Engineer: The target is a bacterial ABM domain-containing protein.

Target sequence: MNTFAVIIKHKTQPGKRDEVRAVWEKHMAPAVAANPGHLAYFYCFDNADPDVICAFQQYSSAEASQAFLQTASYAAYLVDVEPLLSGPPQVTALTPMWVKTS

Starting minibinder sequence: SSGLTNEEMMEKMGEAMRRRMIFIVDLFKKMGLSDEEIREEMEKVFEFMFEQFLSLFQERQGVPEDDEEIRNRLRRHLKRILEEVLREELGN

Co-folded model of the target and the binder:
């Protein structure tokens, strides 16, 4: 069975990208690290636009992705990060067809 | 405490809820769910998110767990946001 992946692109308020990263690291990094349903997570700064973050996420299943979205850590992240973001996120749902491992 | 009034915190949580619900609806569409299936799933998502947002509110604002007025006000506020999102994202 194939895994499930998402690419999310966020635009931050001008000059707020480091603050967004700090909020993410406080709430999300430990939750992602502890979550067996997350197979990979790349939290990235866009090199061309200093107000853009792109995150690639791979989950064991679509159900695992939904379960993570309902955690207390995710709720706290959402509330704290909301005023630091601008515009809606851009979301792409993906099926990884080949993944380099170890 | 958070340094925000209860009304300010509820508004902040409403904005976070709105953005998140839009994201989840869009994700369900891209997974191929029908509008009816999305409505059903979003009710379940709401119940989980509401409990998490309420717990966070109580912690940050110093509100007792048995304060039913605050619980009911927050629920009504966030439920209105869900209904708006579903109306806007799934068509009129």
């Amino acid at each position: 069975m194939n895994t499930f992946a998402v690419i999310i692109k966020h635009k931050t308020q001008p000059g707020k990208r480091d603050e967004v990263r700090a909020v993410w690291e406080k709430h999300m990094a430990p939750a992602v690290a502890a979550n067996p349903g997350h197979l990979a997570y790349f939290y990235c700064f866009d090199n061309a636009d200093p107000d853009v973050i792109c995150a690639f996420q791979q989950y064991s299943s679509a159900e695992a992705s939904q379960a993570f979205l309902q955690t207390a850590s995710y709720a706290a992240y959402l509330v704290d990060v909301e005023p630091l973001l601008s515009g809606p996120p851009q979301v792409t749902a993906l099926t990884p067809m080949w993944v380099k491992t170890s | 405490s958070s340094g925000l009034t209860n009304e300010e915190m509820m508004e902040k949580m409403g904005e976070a809820m709105r953005r998140r619900m839009i994201f989840i609806v869009d994700l369900f569409k891209k997974m191929g769910l029908s509008d009816e299936e999305i409505r059903e799933e979003m009710e379940k998502v709401f119940e989980f998110m509401f409990e998490q947002f309420l717990s966070l509110f109580q912690e940050r604002q110093g509100v007792p767990e048995d304060d039913e007025e605050i619980r009911n006000r927050l629920r009504r506020h966030l439920k209105r946001i869900l209904e708006e999102v579903l109306r806007e994202e799934l068509g009129n």

All structures and binding outcomes here are computed predictions, not measurements.

The first mutant changes binder Arg19 to Met in helix 1 and Gln52 to Arg in helix 2. How does it fare?

Analyst: It outperforms the starting design in silico and becomes the baseline. Met19 gives up arginine's salt bridge to target Glu82 and backbone hydrogen bond to Gly87, and rests against Glu82, Leu85, Gly87 and Pro88. Arg52 trades packing on target Thr71 and Ala72 for a hydrogen bond to the Gln70 backbone. Neither replacement can be credited alone.

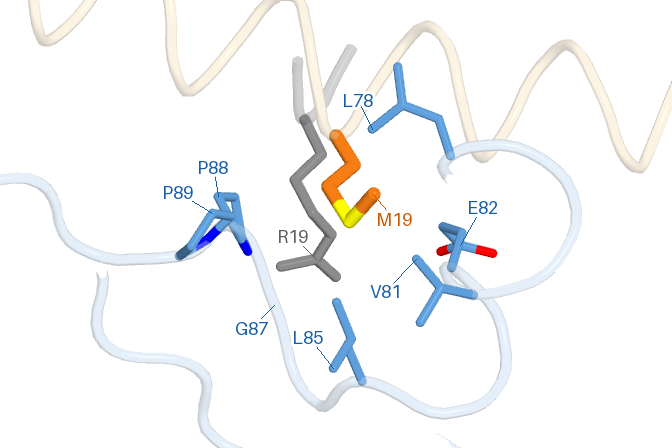
Binder Arg19 to Met, with the old side chain gray, the new one orange, and target residues including Glu82, Leu85 and Pro88 blue. Throughout, dashed lines are the polar contacts of just the one model drawn; the discussion ignores those that don't recur across predictions.

Engineer: What about Lys12 to Leu in helix 1 with Arg60 to Glu in helix 2?

Analyst: That pair underperforms badly in silico. Both original residues form salt bridges with target Asp80, and Lys12 also touches Val79. Neither new residue holds a lasting contact, and the binder sits differently. Removing both positive charges near an aspartate, while adding a negative one, is a likely cause.

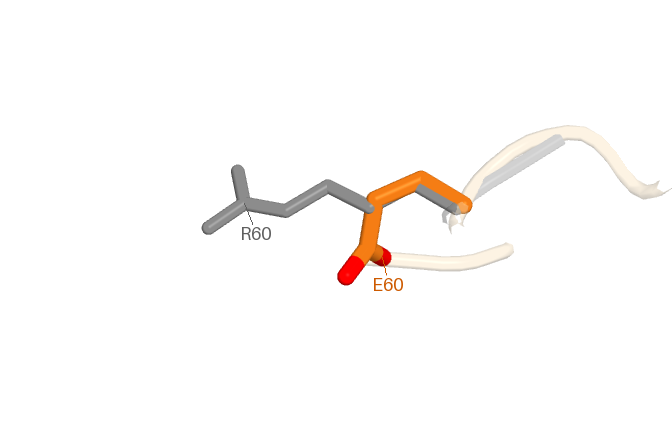
Binder Arg60 to Glu, with the old binder overlaid on the new pose and no target residue near enough to draw.

Engineer: And Ile22 to Met, in helix 1?

Analyst: It is about level with the baseline in silico, so Ile22 stays. Either side chain lies against Pro88 in a target loop.

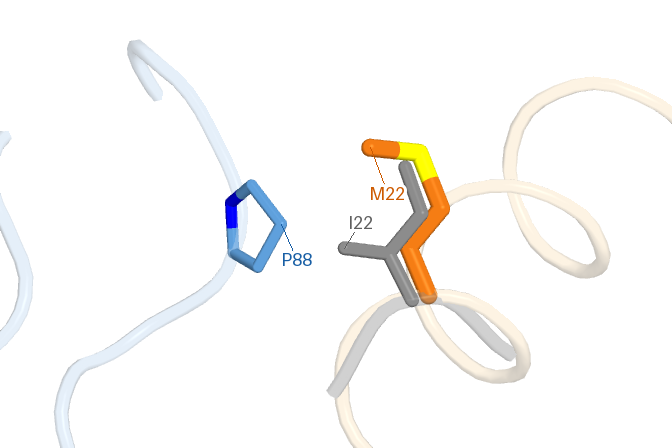
Binder Ile22 to Met beside target Pro88.

Engineer: Suppose Met13 to Asp in helix 1 comes with Phe48 to Val in helix 2.

Analyst: The mutant underperforms in silico. Asp13 loses methionine's contact with target Val79, a nonpolar partner ill suited to a carboxylate. Val48 meets target Gln70, Thr71 and Ala75, where phenylalanine only grazes Gln70. The binder also shifts, and this pair alone cannot assign the blame.

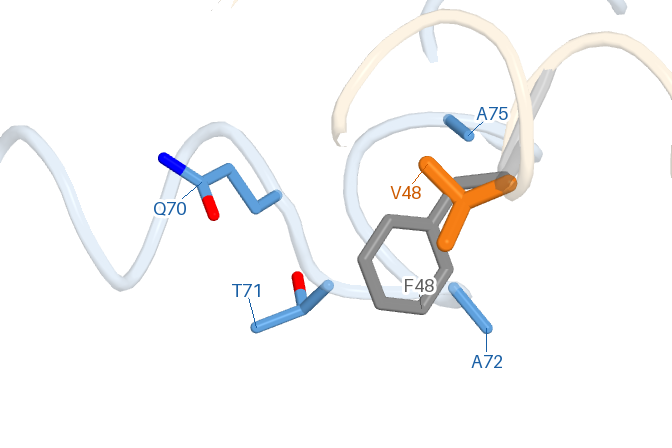
Binder Phe48 to Val near target Gln70, Thr71 and Ala75, with the old binder overlaid on the new pose.

Engineer: How does Lys12 to Tyr do?

Analyst: In silico it underperforms by a wide margin. Tyrosine keeps neither the packing on target Val79 nor the salt bridge to Asp80. New contacts elsewhere, including binder Phe23 with target Ile8, apparently fail to compensate.

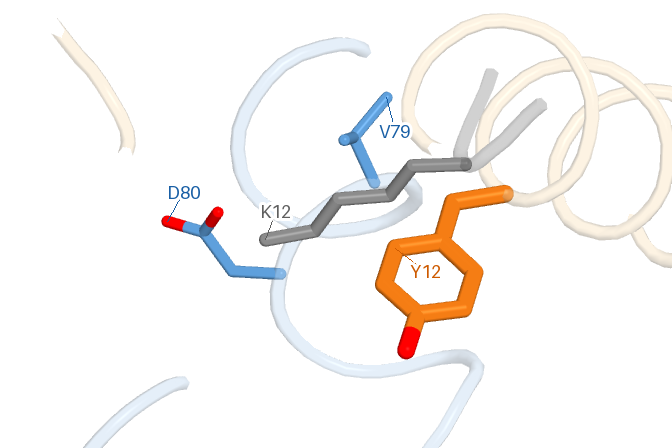
Binder Lys12 to Tyr with target Val79 and Asp80.

Engineer: What happens with Ala16 to Lys, a turn along helix 1?

Analyst: It underperforms the baseline in silico. Alanine fits against Leu78 and Val79 on a target helix. Lysine instead forms a salt bridge with target Glu82 in an altered pose, which suggests that the original site lacks room for it.

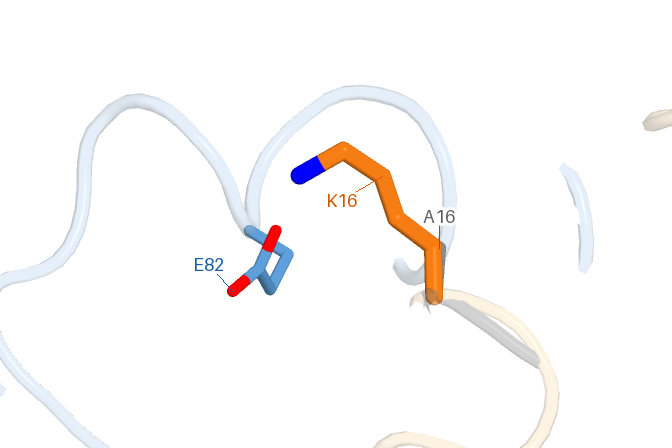
Binder Ala16 to Lys near target Glu82, with the old binder overlaid on the new pose.

Engineer: And next door, Glu15 to Arg?

Analyst: This one outperforms in silico and is carried forward. Glu15 puts a negative charge near target Glu82, whereas arginine packs against that residue and forms a salt bridge. Turning repulsion into attraction probably explains the gain, even though binder Lys12 loses its bridge to target Asp80.

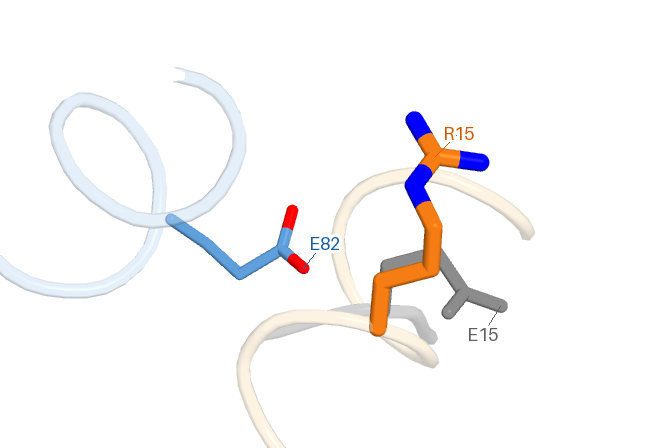
Binder Glu15 to Arg beside target Glu82.

Engineer: What does Ile22 to Leu do?

Analyst: It roughly ties the baseline in silico and is not kept. Leucine touches target Pro88 just as isoleucine and methionine do, so the exact shape of this hydrophobic side chain seems unimportant.

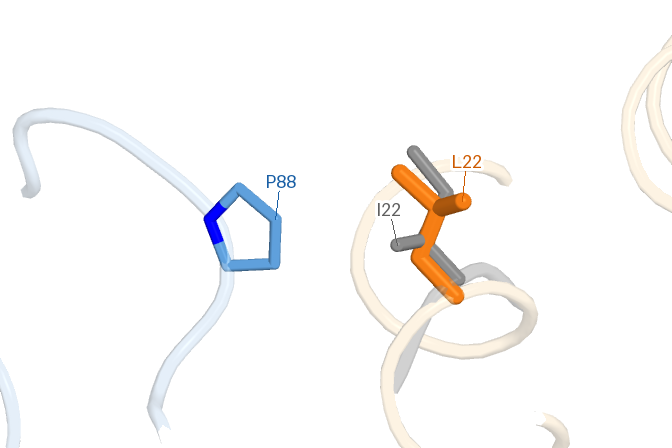
Binder Ile22 to Leu beside target Pro88.

Engineer: How about Met19 to Ser?

Analyst: Serine underperforms in silico. Methionine lies across target Glu82, Leu85 and Pro88, while serine only brushes Glu82, Gly87 and Pro88. It is probably too short and polar to cover that patch.

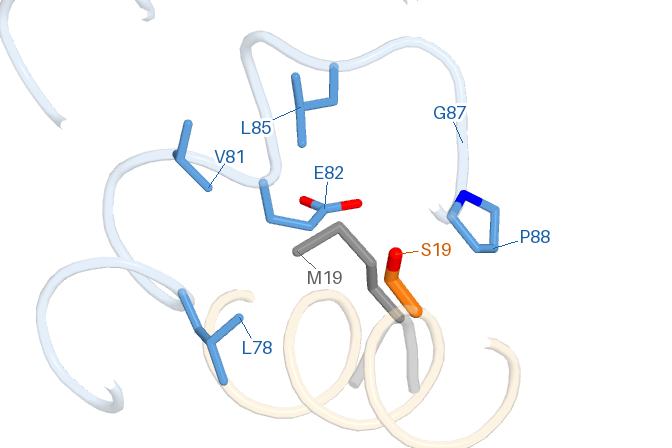
Binder Met19 to Ser among target Glu82, Leu85, Gly87 and Pro88.

Engineer: What comes of Ala16 to Leu?

Analyst: The mutant underperforms heavily in silico. Leucine retains target Leu78 and Val79 and adds Glu82, but binder Met13 loses its packing on Val79, and binder Arg15 and Met19 lose theirs on Glu82. The extra bulk appears to displace its neighbors.

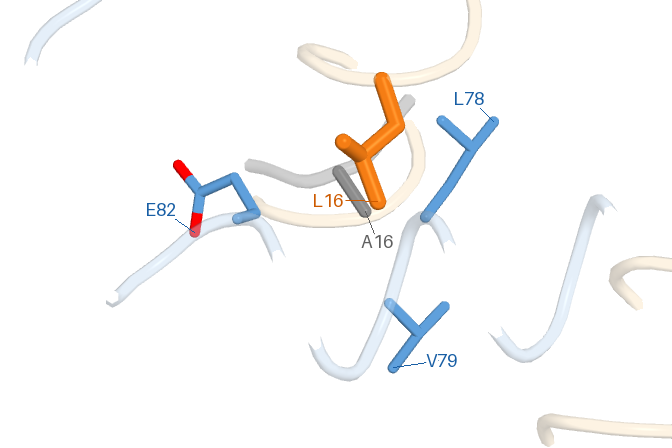
Binder Ala16 to Leu with target Leu78, Val79 and Glu82.

Engineer: Take Phe23 to Tyr in helix 1 together with Leu56 to Trp in helix 2.

Analyst: Together they underperform by a large margin in silico. Tyr23 keeps phenylalanine's contacts with target Ile8, Pro89 and Val91 and adds Leu69. Trp56 holds target Val79 but drops Ala76. Binder Met13 and Phe53 also leave Val79, and Arg60 loses its bridge to target Asp80. Crowding by tryptophan is plausible, but neither replacement is isolated.

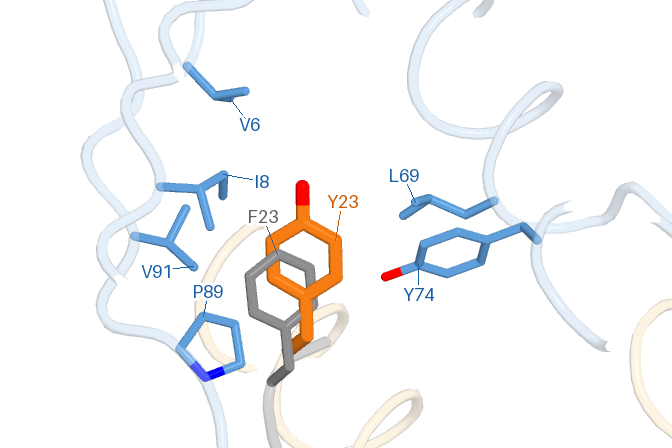
Binder Phe23 to Tyr among target Ile8, Leu69, Pro89 and Val91.

Engineer: How does Lys12 to Tyr fare now that the binder carries Arg15?

Analyst: Again it underperforms sharply in silico. Tyrosine gives up target Val79 and only skims Pro83. Lys12 has no salt bridge in this baseline, so losing the Val79 contact may be the cause common to both mutants.

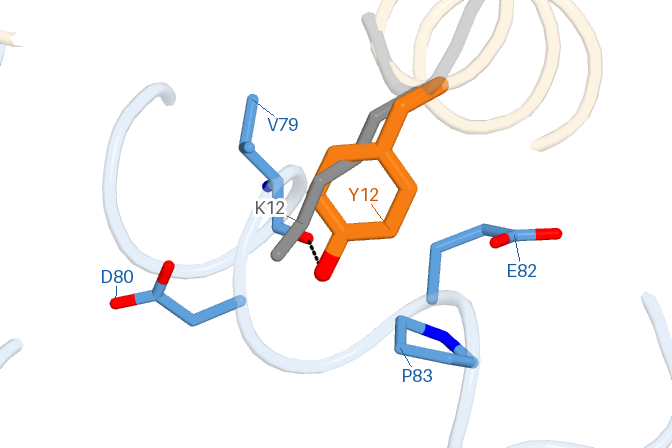
Binder Lys12 to Tyr with target Val79, Asp80, Glu82 and Pro83.

Engineer: And Met19 to His?

Analyst: Histidine underperforms methionine in silico. It keeps target Glu82 and Pro88 and adds Gly87, but like serine it misses Leu85. A flexible nonpolar chain that reaches this leucine seems the better fit.

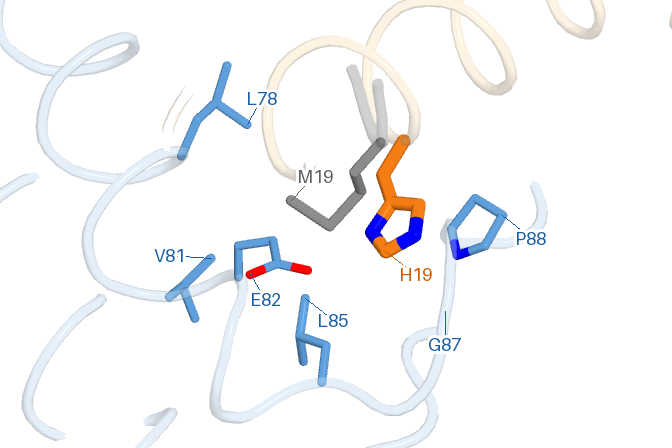
Binder Met19 to His among target Glu82, Leu85, Gly87 and Pro88.

Engineer: What is the result for Leu56 to Ala?

Analyst: It underperforms severely in silico. Leucine sits against Ala76 and Val79 on the target helix, and alanine reliably reaches neither. The lost hydrophobic packing is the likely reason.

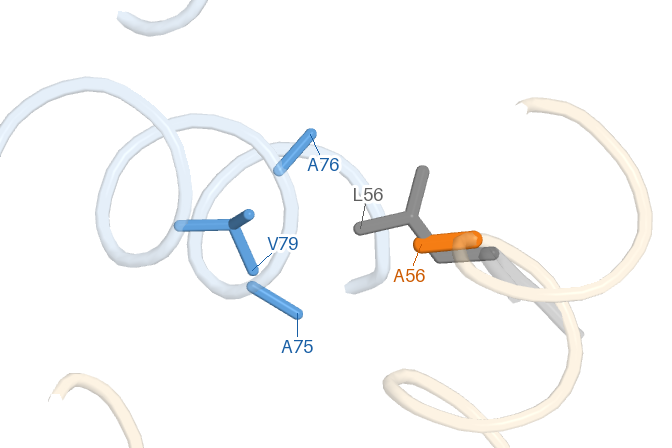
Binder Leu56 to Ala with target Ala75, Ala76 and Val79.

Engineer: Back in helix 1, what about Asp26 to Asn?

Analyst: In silico, that mutant underperforms. Aspartate rests on Val91 in a target strand, and asparagine makes only glancing contact. The two are similar in size, so the charge may matter, though no salt bridge to the target accounts for it.

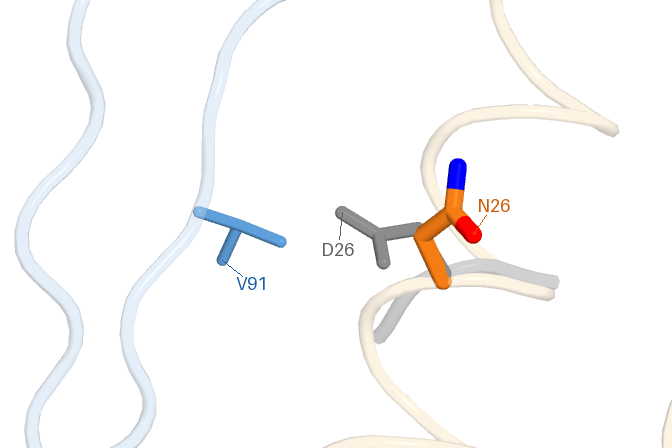
Binder Asp26 to Asn beside target Val91.

Engineer: How does Phe48 to Val do by itself?

Analyst: It outperforms in silico, giving a new baseline. Both side chains contact target Gln70, but now binder Met49 also reaches Gln70 and binder Phe23 reaches target Leu69. The smaller residue may let its neighbors settle closer. This also points to Asp13 as the liability in the earlier pair, although the baseline there differs.

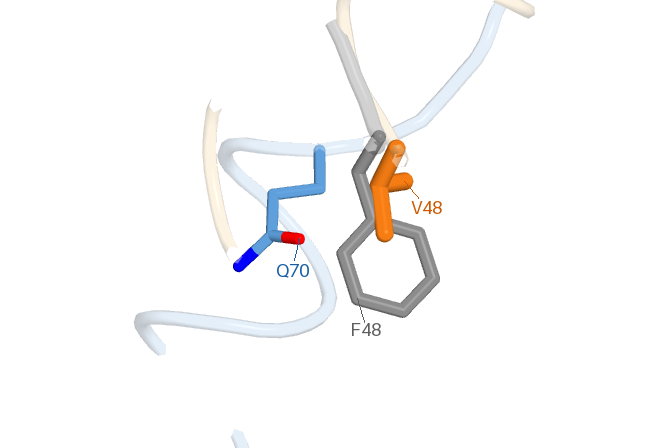
Binder Phe48 to Val beside target Gln70.

Engineer: And Asp26 to Ile?

Analyst: Isoleucine greatly underperforms in silico. It still touches target Val91, but binder Lys30 loses its hydrogen bond to the Val91 backbone, and binder Met19 leaves target Pro88. Since asparagine also falls short, the carboxylate may help organize this stretch of the binder.

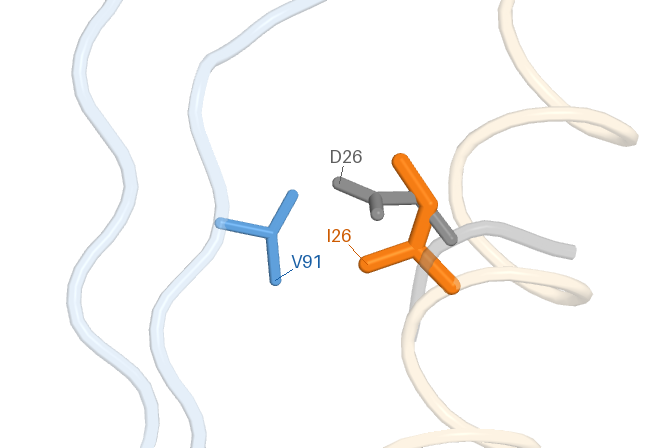
Binder Asp26 to Ile beside target Val91.

Engineer: What if Arg15 to Asn is combined with Ala16 to Phe?

Analyst: The combination underperforms drastically in silico. In the baseline, Arg15 pairs with target Glu82 and Ala16 nestles against Leu78 and Val79. The mutant's placement is too uncertain to read contacts from, so lost charge and added bulk are only possible causes.

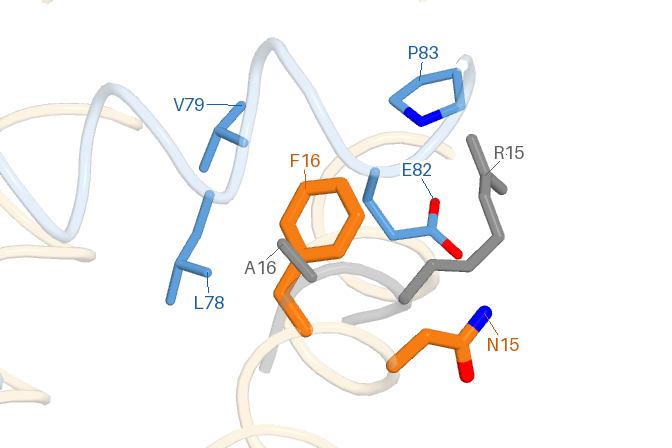
Binder Arg15 to Asn and Ala16 to Phe with target Leu78, Val79, Glu82 and Pro83.

Engineer: How about Ile24 to Gln, in helix 1?

Analyst: Glutamine outperforms the baseline in silico and is kept. Isoleucine hardly reaches Gln66 on a target helix, whereas the new amide forms a hydrogen bond with it. Matching polar to polar probably outweighs the packing that binder Lys30 loses on target Val91.

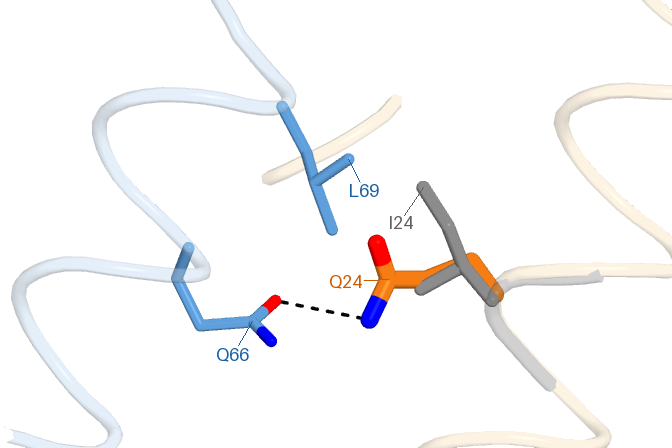
Binder Ile24 to Gln with target Gln66 and Leu69.

Engineer: Which design is best overall?

Analyst: That last mutant, which far outperforms the start in silico and has a confidently predicted interface. It carries Glu15 to Arg, Arg19 to Met, Ile24 to Gln, Phe48 to Val and Gln52 to Arg.

Final sequence: SSGLTNEEMMEKMGRAMRMRMIFQVDLFKKMGLSDEEIREEMEKVFEVMFERFLSLFQERQGVPEDDEEIRNRLRRHLKRILEEVLREELGN

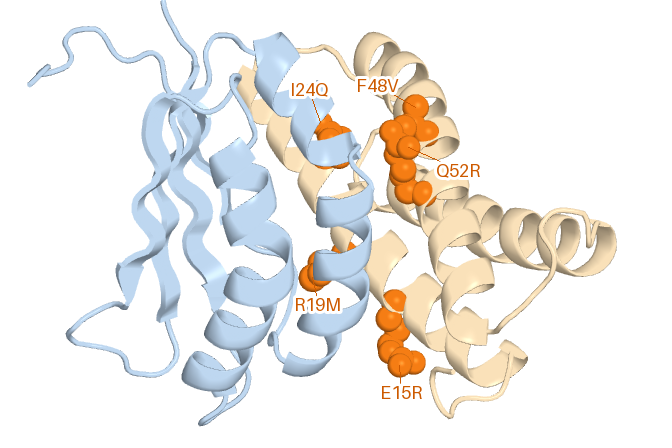
The whole final complex, with the target pale blue, the binder pale orange and the side chains that differ from the start as orange spheres.

Engineer: So what does this target want from a binder?

Analyst: The predictions favor close packing around target Val79, supplied by binder Lys12, Met13, Phe53 and Leu56, with a small alanine at 16. They favor positive charges facing the nearby acids: Arg15 for target Glu82 and Arg60 for Asp80.

Along the target's loop and strands, the preferred binder has a flexible nonpolar Met19 reaching Leu85, Phe23 against Ile8 and Pro89, and Asp26 and Lys30 beside Val91. Binder position 22 accepts isoleucine, leucine or methionine. Near target Gln66 and Gln70, the predictions favor a hydrogen-bonding glutamine at binder position 24 and a compact valine at 48.

Predicted binding suffers from enlarging binder Ala16, shortening Leu56, putting tyrosine at 12, using serine or histidine at 19, or exchanging Asp26 for asparagine or isoleucine. Acidic side chains facing the target's Val79 to Glu82 stretch also look best avoided.